Q: The target is a bacterial SCP2 domain-containing protein: MSDLFSPTWMQAYLNQWNAEPELASALATIHFNSTIAYGFKDVAMPKGVLTSENGRAIKAKPYIDQPLNWDLRATPEDWQKWQSNGLSMMGLSMAYMSGKLKFEVGDYTSIIKDPRMVGPFLMSFSVMGRVLSHA

The starting design is a 72-residue minibinder: RSPRAYFRALADAPPGDLEESLRELARQRGLAPSVSEAEFEEIAGFVSDPENRRRFVAEMYRIYLYMEAARQ

The predicted pose of the binder on its target:
């Protein structure tokens, strides 16, 4: 299987994102447009970047200095855990407060203030977990 | 009881009572989908420290207020 956030993995994640009707529908309803980077703690740069327009994932690229709306970092072990088990609102709050999930770009508070944003955000972790099951 | 009183009592609860109350909160306050058992175990460990407990419960109350405001 592909390494997490590698170019091959990011392309599969794009396909899985677009194949999840609950995710795509919720993000389309709020006209979600964003460039989201993913990576690991204690590494200077993120690894993979997903671009969404109106809730659909339209680009999956390695990080090459694109402007970002989000840059999310965690240990490989924590990523695997959330992808396998899902992440709840309570889990997100604990992960943020304990430093397990770091927002290098983007504001955690802006997510939790908007119930329409927080649901799709949490769902995206489960969608990542389905990438490996489809490969 | 009022939301403020509920969350204050939760912050002062013994660890065992806290875990049960967090599971119920997850069901009742729209913090579903369900919190996994692995998440509850992690949260229980985090809030075993009283300072972390206070911080975590305050955050849950803040999120509750955001959800209430969004429904207005």
């Amino acid at each position: 299987m592909s390494d997490l956030f590698s170019p091959t993995w990011m392309q599969a994640y794009l396909n899985q994102w677009n194949a999840e009707p609950e995710l795509a529908s919720a993000l389309a309803t709020i006209h979600f447009n964003s460039t989201i980077a993913y990576g690991f703690k204690d590494v200077a740069m993120p690894k993979g970047v997903l671009t969404s327009e109106n809730g659909r994932a339209i680009k999956a690229k390695p990080y090459i200095d694109q402007p970002l709306n989000w840059d999310l970092r965690a240990t490989p072990e924590d990523w695997q855990k959330w992808q396998s088990n899902g992440l709840s609102m309570m889990g997100l709050s604990m992960a943020y407060m304990s430093g397990k999930l770091k927002f290098e770009v983007g504001d955690y508070t802006s997510i939790i203030k908007d119930p329409r944003m927080v649901g799709p955000f949490l769902m995206s972790f489960s969608v990542m977990g389905r990438v490996l099951s489809h490969a | 009881r009022s939301p403020r009183a509920y969350f204050r009592a939760l912050a002062d609860a013994p660890p065992g009572d806290l875990e049960e109350s967090l599971r119920e909160l997850a069901r009742q306050r729209g913090l579903a989908p369900s919190v996994s058992e692995a998440e509850f175990e992690e949260i229980a460990g985090f809030v075993s420290d009283p300072e972390n407990r206070r911080r975590f419960v305050a955050e849950m109350y803040r999120i509750y207020l955001y959800m209430e405001a969004a429904r207005q």

Where do they meet?

A: At a mostly helical site rich in methionine. The target's Met89, Met90, Met94 and Met97 offer a nonpolar surface, with Lys81, Ser88, Ser93 and Tyr108 adding polar groups. The binder covers it mainly with helices 3 and 4. Every structure and outcome here is a computational prediction, with no assay behind it.

Q: With the starting design as incumbent, what do E39D, E42D and A70G do?

A: The variant ranks worse. Asp39 still hydrogen-bonds to target Ser88 but loses the bond to its backbone, while Asp42 keeps the salt bridge to target Lys81 and loses Lys100. Aspartate may simply be too short. Gly70 also gives up most contact with target Pro115.

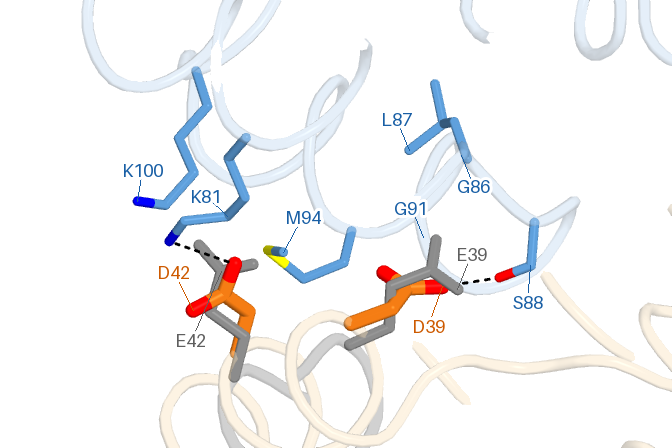
E42D and E39D, with old side chains gray, new ones orange, and target residues including Lys81, Ser88 and Lys100 blue. In every panel, a dashed line is a polar contact in that particular model; only those that persist from model to model count as bonds in the text.

Q: What about V35T, E42W and R55Y?

A: That variant ranks far worse. The original residues contact target Met90, Lys81 and Met97, respectively. Tryptophan cannot replace a salt bridge, but with no reliable placement of the binder, the new contacts are unknown.

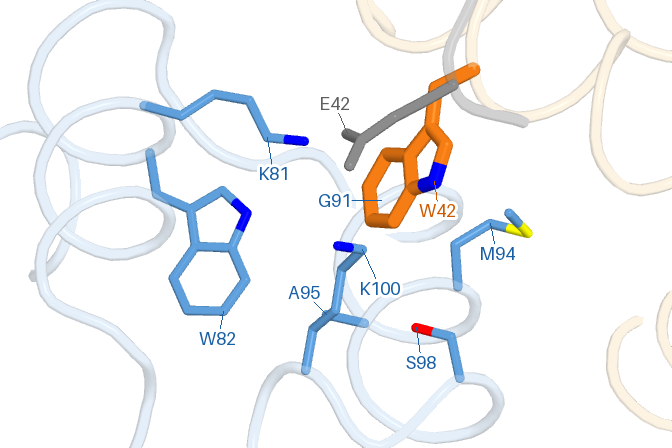
The E42W site, near target Lys81, Met94 and Lys100.

Q: And F46I, R55K and R62K?

A: These also rank far worse. In the incumbent, Phe46 rests against target Met94 and Ser98, and Arg55 hydrogen-bonds to the backbone of target Met97. Those contacts may suffer, though the variant's position is too uncertain to tell.

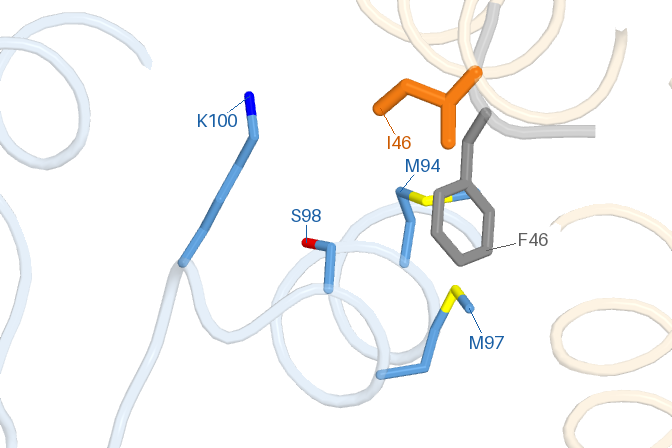
The F46I site, beside target Met94, Met97 and Ser98.

Q: How do F56Y, V57A and M60Q fare?

A: They are predicted to stabilize the complex, and this variant becomes the incumbent. Tyr56 keeps a ring against target Met94, adds packing on Ser93 and hydrogen-bonds to the Met90 backbone. Gln60 trades methionine's packing on target Met90 for a hydrogen bond to Ser93. Both seem to satisfy polar groups amid the methionines, although neither is tested alone. Position 57 has no lasting target contact.

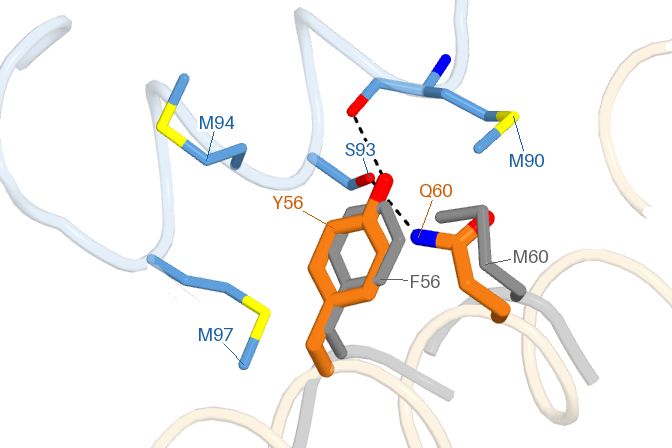
F56Y and M60Q, with target Met90, Ser93 and Met94.

Q: What happens with L25E, P33N and E39H?

A: The variant ranks far worse. The binder's Leu25 and Pro33 lie against target Met90 and Leu122, respectively, and their polar replacements lose those contacts. His39 preserves the hydrogen bonds to target Ser88, but Tyr56 loses its backbone bond. Poorer coverage around target Met90 is a plausible cause.

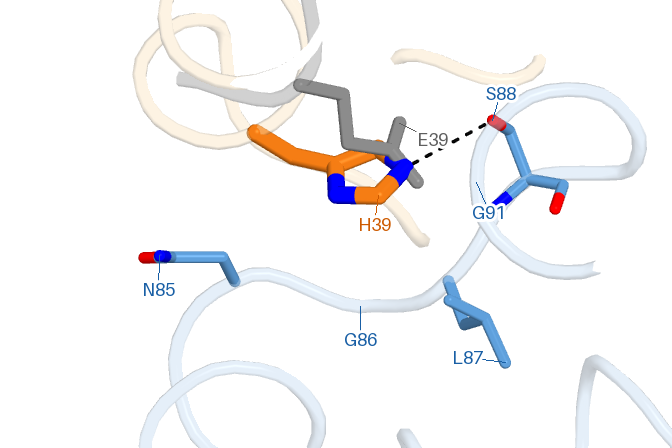
E39H, beside target Leu87 and Ser88.

Q: What do A38S, R55E and E59S do?

A: They are predicted to destabilize the complex. Glu59 lies along target Met97 and hydrogen-bonds to Tyr108, and serine appears too short to do either. Glu55 only grazes target Met97, where arginine packs, while position 38 stays marginal.

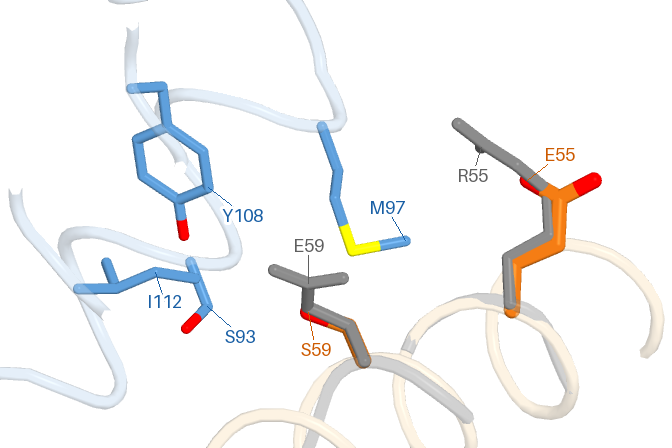
E59S and R55E, with target Met97 and Tyr108.

Q: How about S34E, A44V and G45E?

A: This variant ranks better and takes over as incumbent. The contacts do not explain why: position 34 only brushes target Ser88 either way, and 44 and 45 make no steady contact. Replacing a flexible glycine may firm up helix 3.

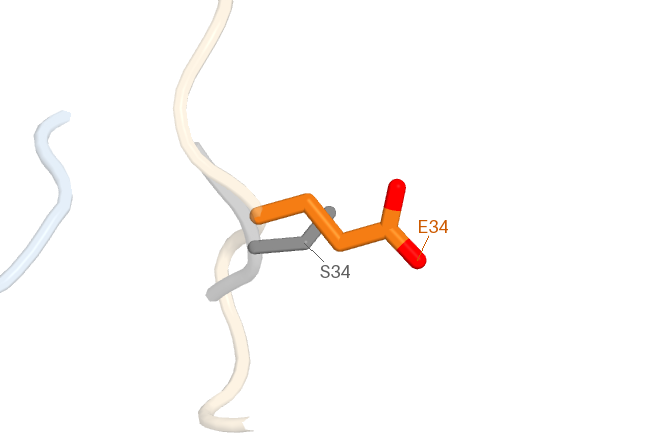
S34E, with no target residue near enough to draw.

Q: What comes of the reversions E45G, Y56F and Q60M?

A: Together they rank far worse. Phe56 and Met60 both pack against target Met90, but the hydrogen bonds to its backbone and to Ser93 disappear. That supports a role for the polar pair, though the returning helix glycine may share the blame.

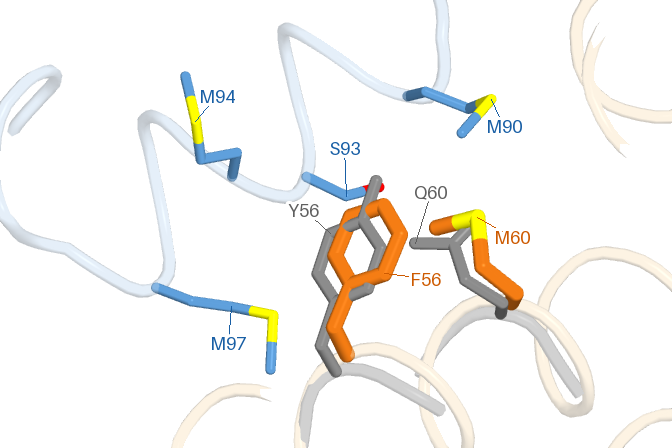
Y56F and Q60M, facing target Met90, Ser93 and Met94.

Q: And L31S, F46N and I63V?

A: The variant ranks worse. Ser31 lets go of target Met89, Asn46 keeps Met94 but loses Met97 and Ser98, and Val63 keeps Met89 but loses Ile112. Each side chain is smaller, so less of the target's nonpolar surface is probably buried.

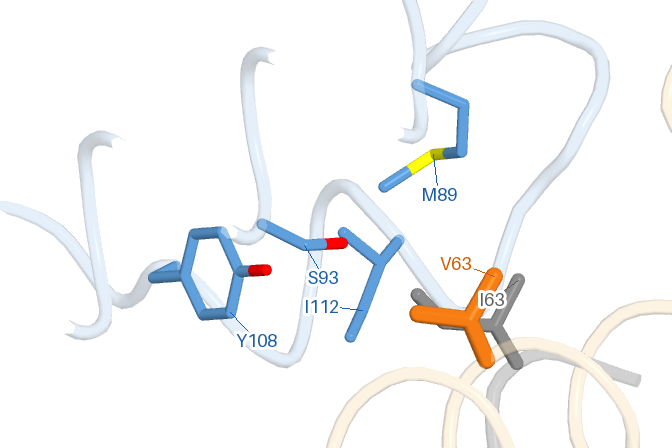
I63V, with target Met89 and Ile112.

Q: Where do L22Y, R55A and Y66K land?

A: They rank far worse than the incumbent. Tyr22 and Ala55 retain little of the earlier packing on target Met90 and Met97. Lys66 loses tyrosine's contact with target Ile112 and puts a positive charge beside Lys113, which may add repulsion.

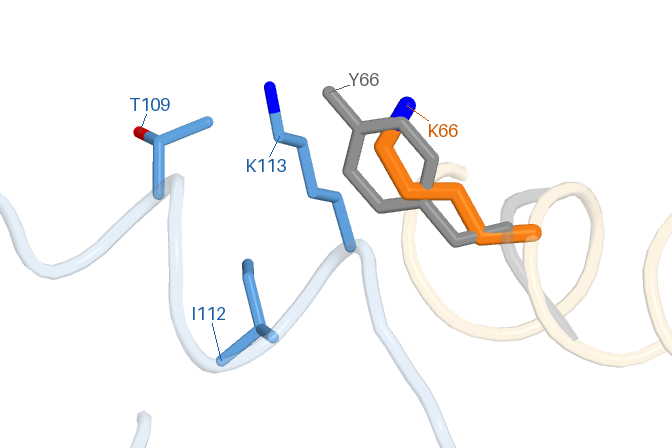
Y66K, near target Thr109, Ile112 and Lys113.

Q: What is predicted for F46E, E59L and I63M?

A: They are predicted to destabilize the complex greatly. Glu46 loses the ring's contacts with target Met97 and Ser98 and brings a charge against Met94. Leu59 still meets target Met97 but cannot hydrogen-bond to Tyr108. Met63 keeps isoleucine's partners, making the other mutations likelier causes.

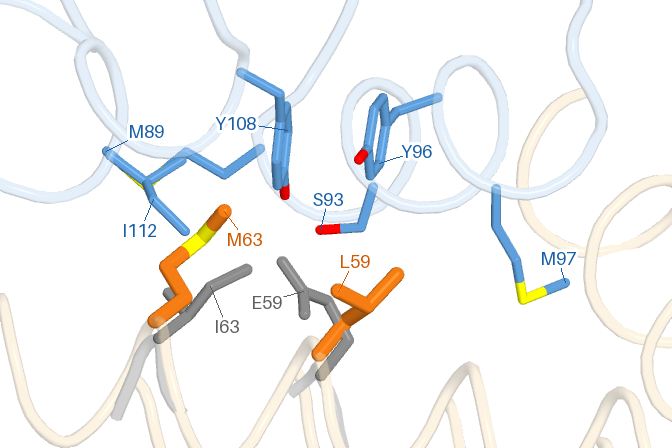
E59L and I63M, with target Met89, Met97, Tyr108 and Ile112.

Q: What about E39L, E42L and R55F?

A: The variant ranks far worse, and no dependable arrangement of the complex emerges. Leucine can reproduce neither Glu39's hydrogen bonds to target Ser88 nor Glu42's salt bridge to Lys81, which may account for it. Whether Phe55 keeps arginine's contact with target Met97 is unknown.

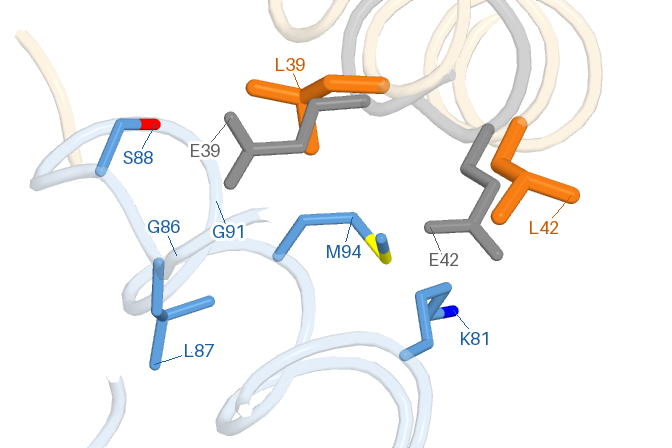
E39L and E42L, overlaid on the incumbent's pose near target Lys81 and Ser88.

Q: How do L22D, V35F and E39L compare?

A: They rank far worse too. The binder cannot be placed with confidence, so only the old contacts offer clues. Leu22 and Val35 both touch target Met90, where a charge or a bulky ring may fit poorly, and Leu39 again removes the group that bonds to target Ser88.

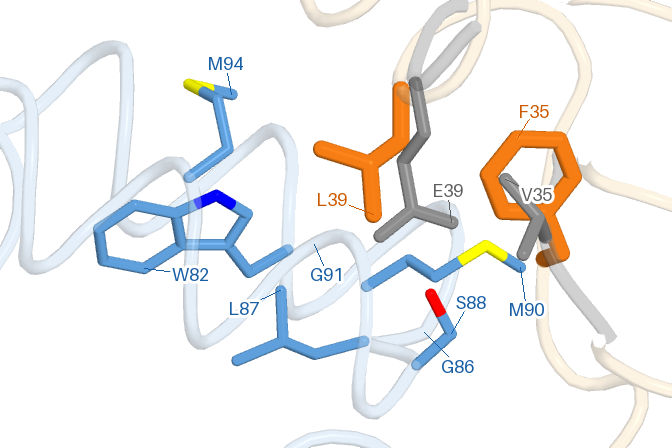
The E39L and V35F sites, near target Ser88 and Met90.

Q: And E39T, F46V and E59W?

A: This variant ranks far worse, with its geometry unresolved. It replaces the binder's hydrogen-bonding glutamates at target Ser88 and Tyr108, along with the ring over Met94 and Met97. Any of these could matter.

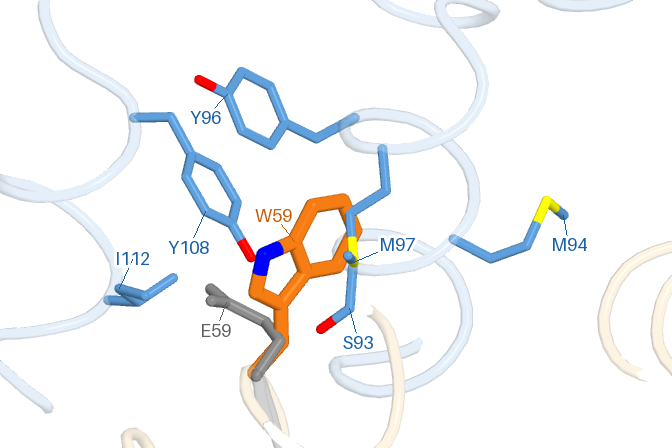
E59W, superimposed on the incumbent's pose beside target Met97 and Tyr108.

Q: What do R29I, Y56W and E59L bring?

A: They are predicted to destabilize the complex substantially. Trp56 spreads over target Met90, Ser93, Met94 and Met97, and Leu59 lies against Ser93, Met97 and Tyr108. Yet the hydrogen bonds to the target's Met90 backbone and Tyr108 are gone, suggesting that broader packing does not make up for them. Position 29 remains peripheral.

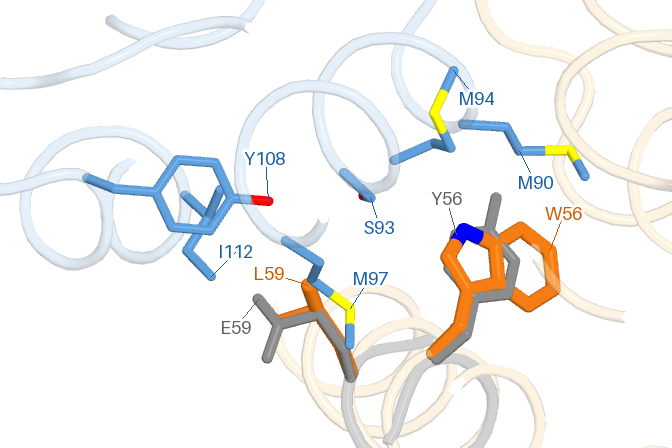
Y56W and E59L, with target Met90, Ser93, Met97 and Tyr108.

Q: How does the variant with L31V, I43Y and R55V do?

A: It ranks far worse. Tyr43 and Val55 keep their predecessors' partners, but Val31 loses target Met89. The binder's Leu22 and Leu25 also leave target Met90, and Pro33 leaves Leu122. Perhaps the larger tyrosine or the shorter Val31 shifts helix 2 and the following loop.

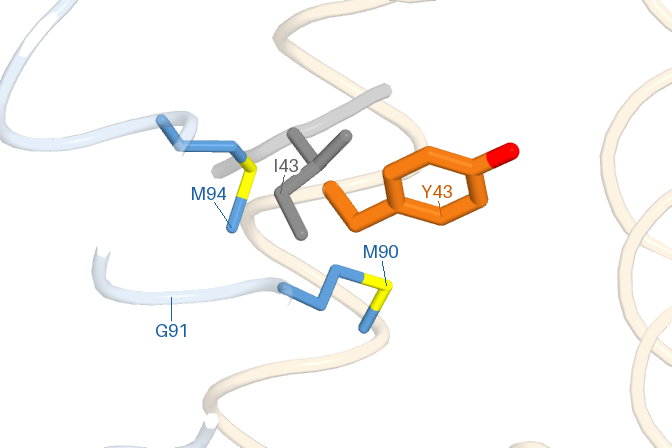
I43Y, beside target Met90, Gly91 and Met94.

Q: What happens with P14E, F40Y and N52L?

A: The variant ranks better and becomes the incumbent. None of these positions steadily contacts the target, before or after. Tyr56 gains packing on target Met97 as Arg55 loses it, which does not clearly explain the result. An effect on the binder's own fold is possible.

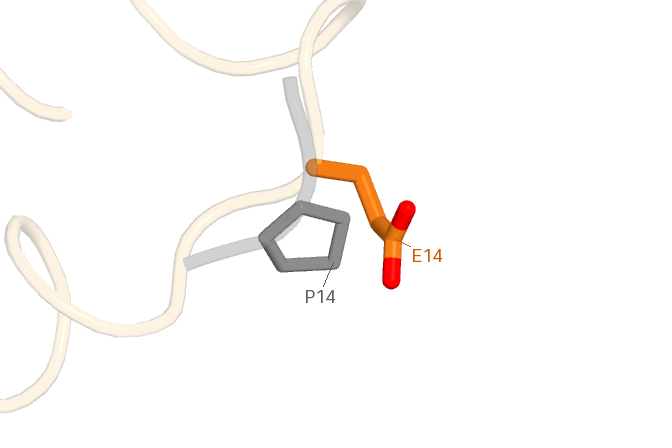
P14E, with no target residue close enough to show.

Q: Which design is best overall?

A: The one carrying F56Y, V57A, M60Q, S34E, A44V, G45E, P14E, F40Y and N52L. It ranks far better than the start, and its interface is confidently predicted. Its sequence is: RSPRAYFRALADAEPGDLEESLRELARQRGLAPEVSEAEYEEIVEFVSDPELRRRYAAEQYRIYLYMEAARQ

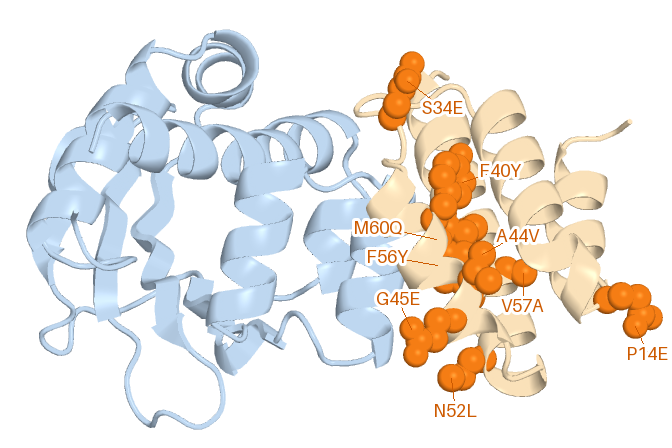
The whole final complex, with the target pale blue, the binder pale orange and side chains that differ from the start as orange spheres.

Q: What does this target want from a binder?

A: The predictions favor nonpolar cover for its methionines, combined with well-placed polar groups. Since the mutations come in sets, each position's role is an inference.

For cover, they favor aliphatic side chains at binder Leu22, Val35 and Ile43 around target Met90, and at Leu31 and Ile63 against target Met89. Aromatic rings suit binder Phe46, over target Met94 and Met97, and Tyr66, against target Ile112 and Lys113.

For polar contacts, they favor long acidic side chains: binder Glu39 at target Ser88, Glu42 at Lys81 and Glu59 at Tyr108. Among the methionines, binder Tyr56 and Gln60 supply hydrogen bonds to the target's Met90 backbone and Ser93.

They disfavor shortening those glutamates, swapping hydrogen-bonding groups for nonpolar bulk, and putting small or charged residues where the binder covers the methionines.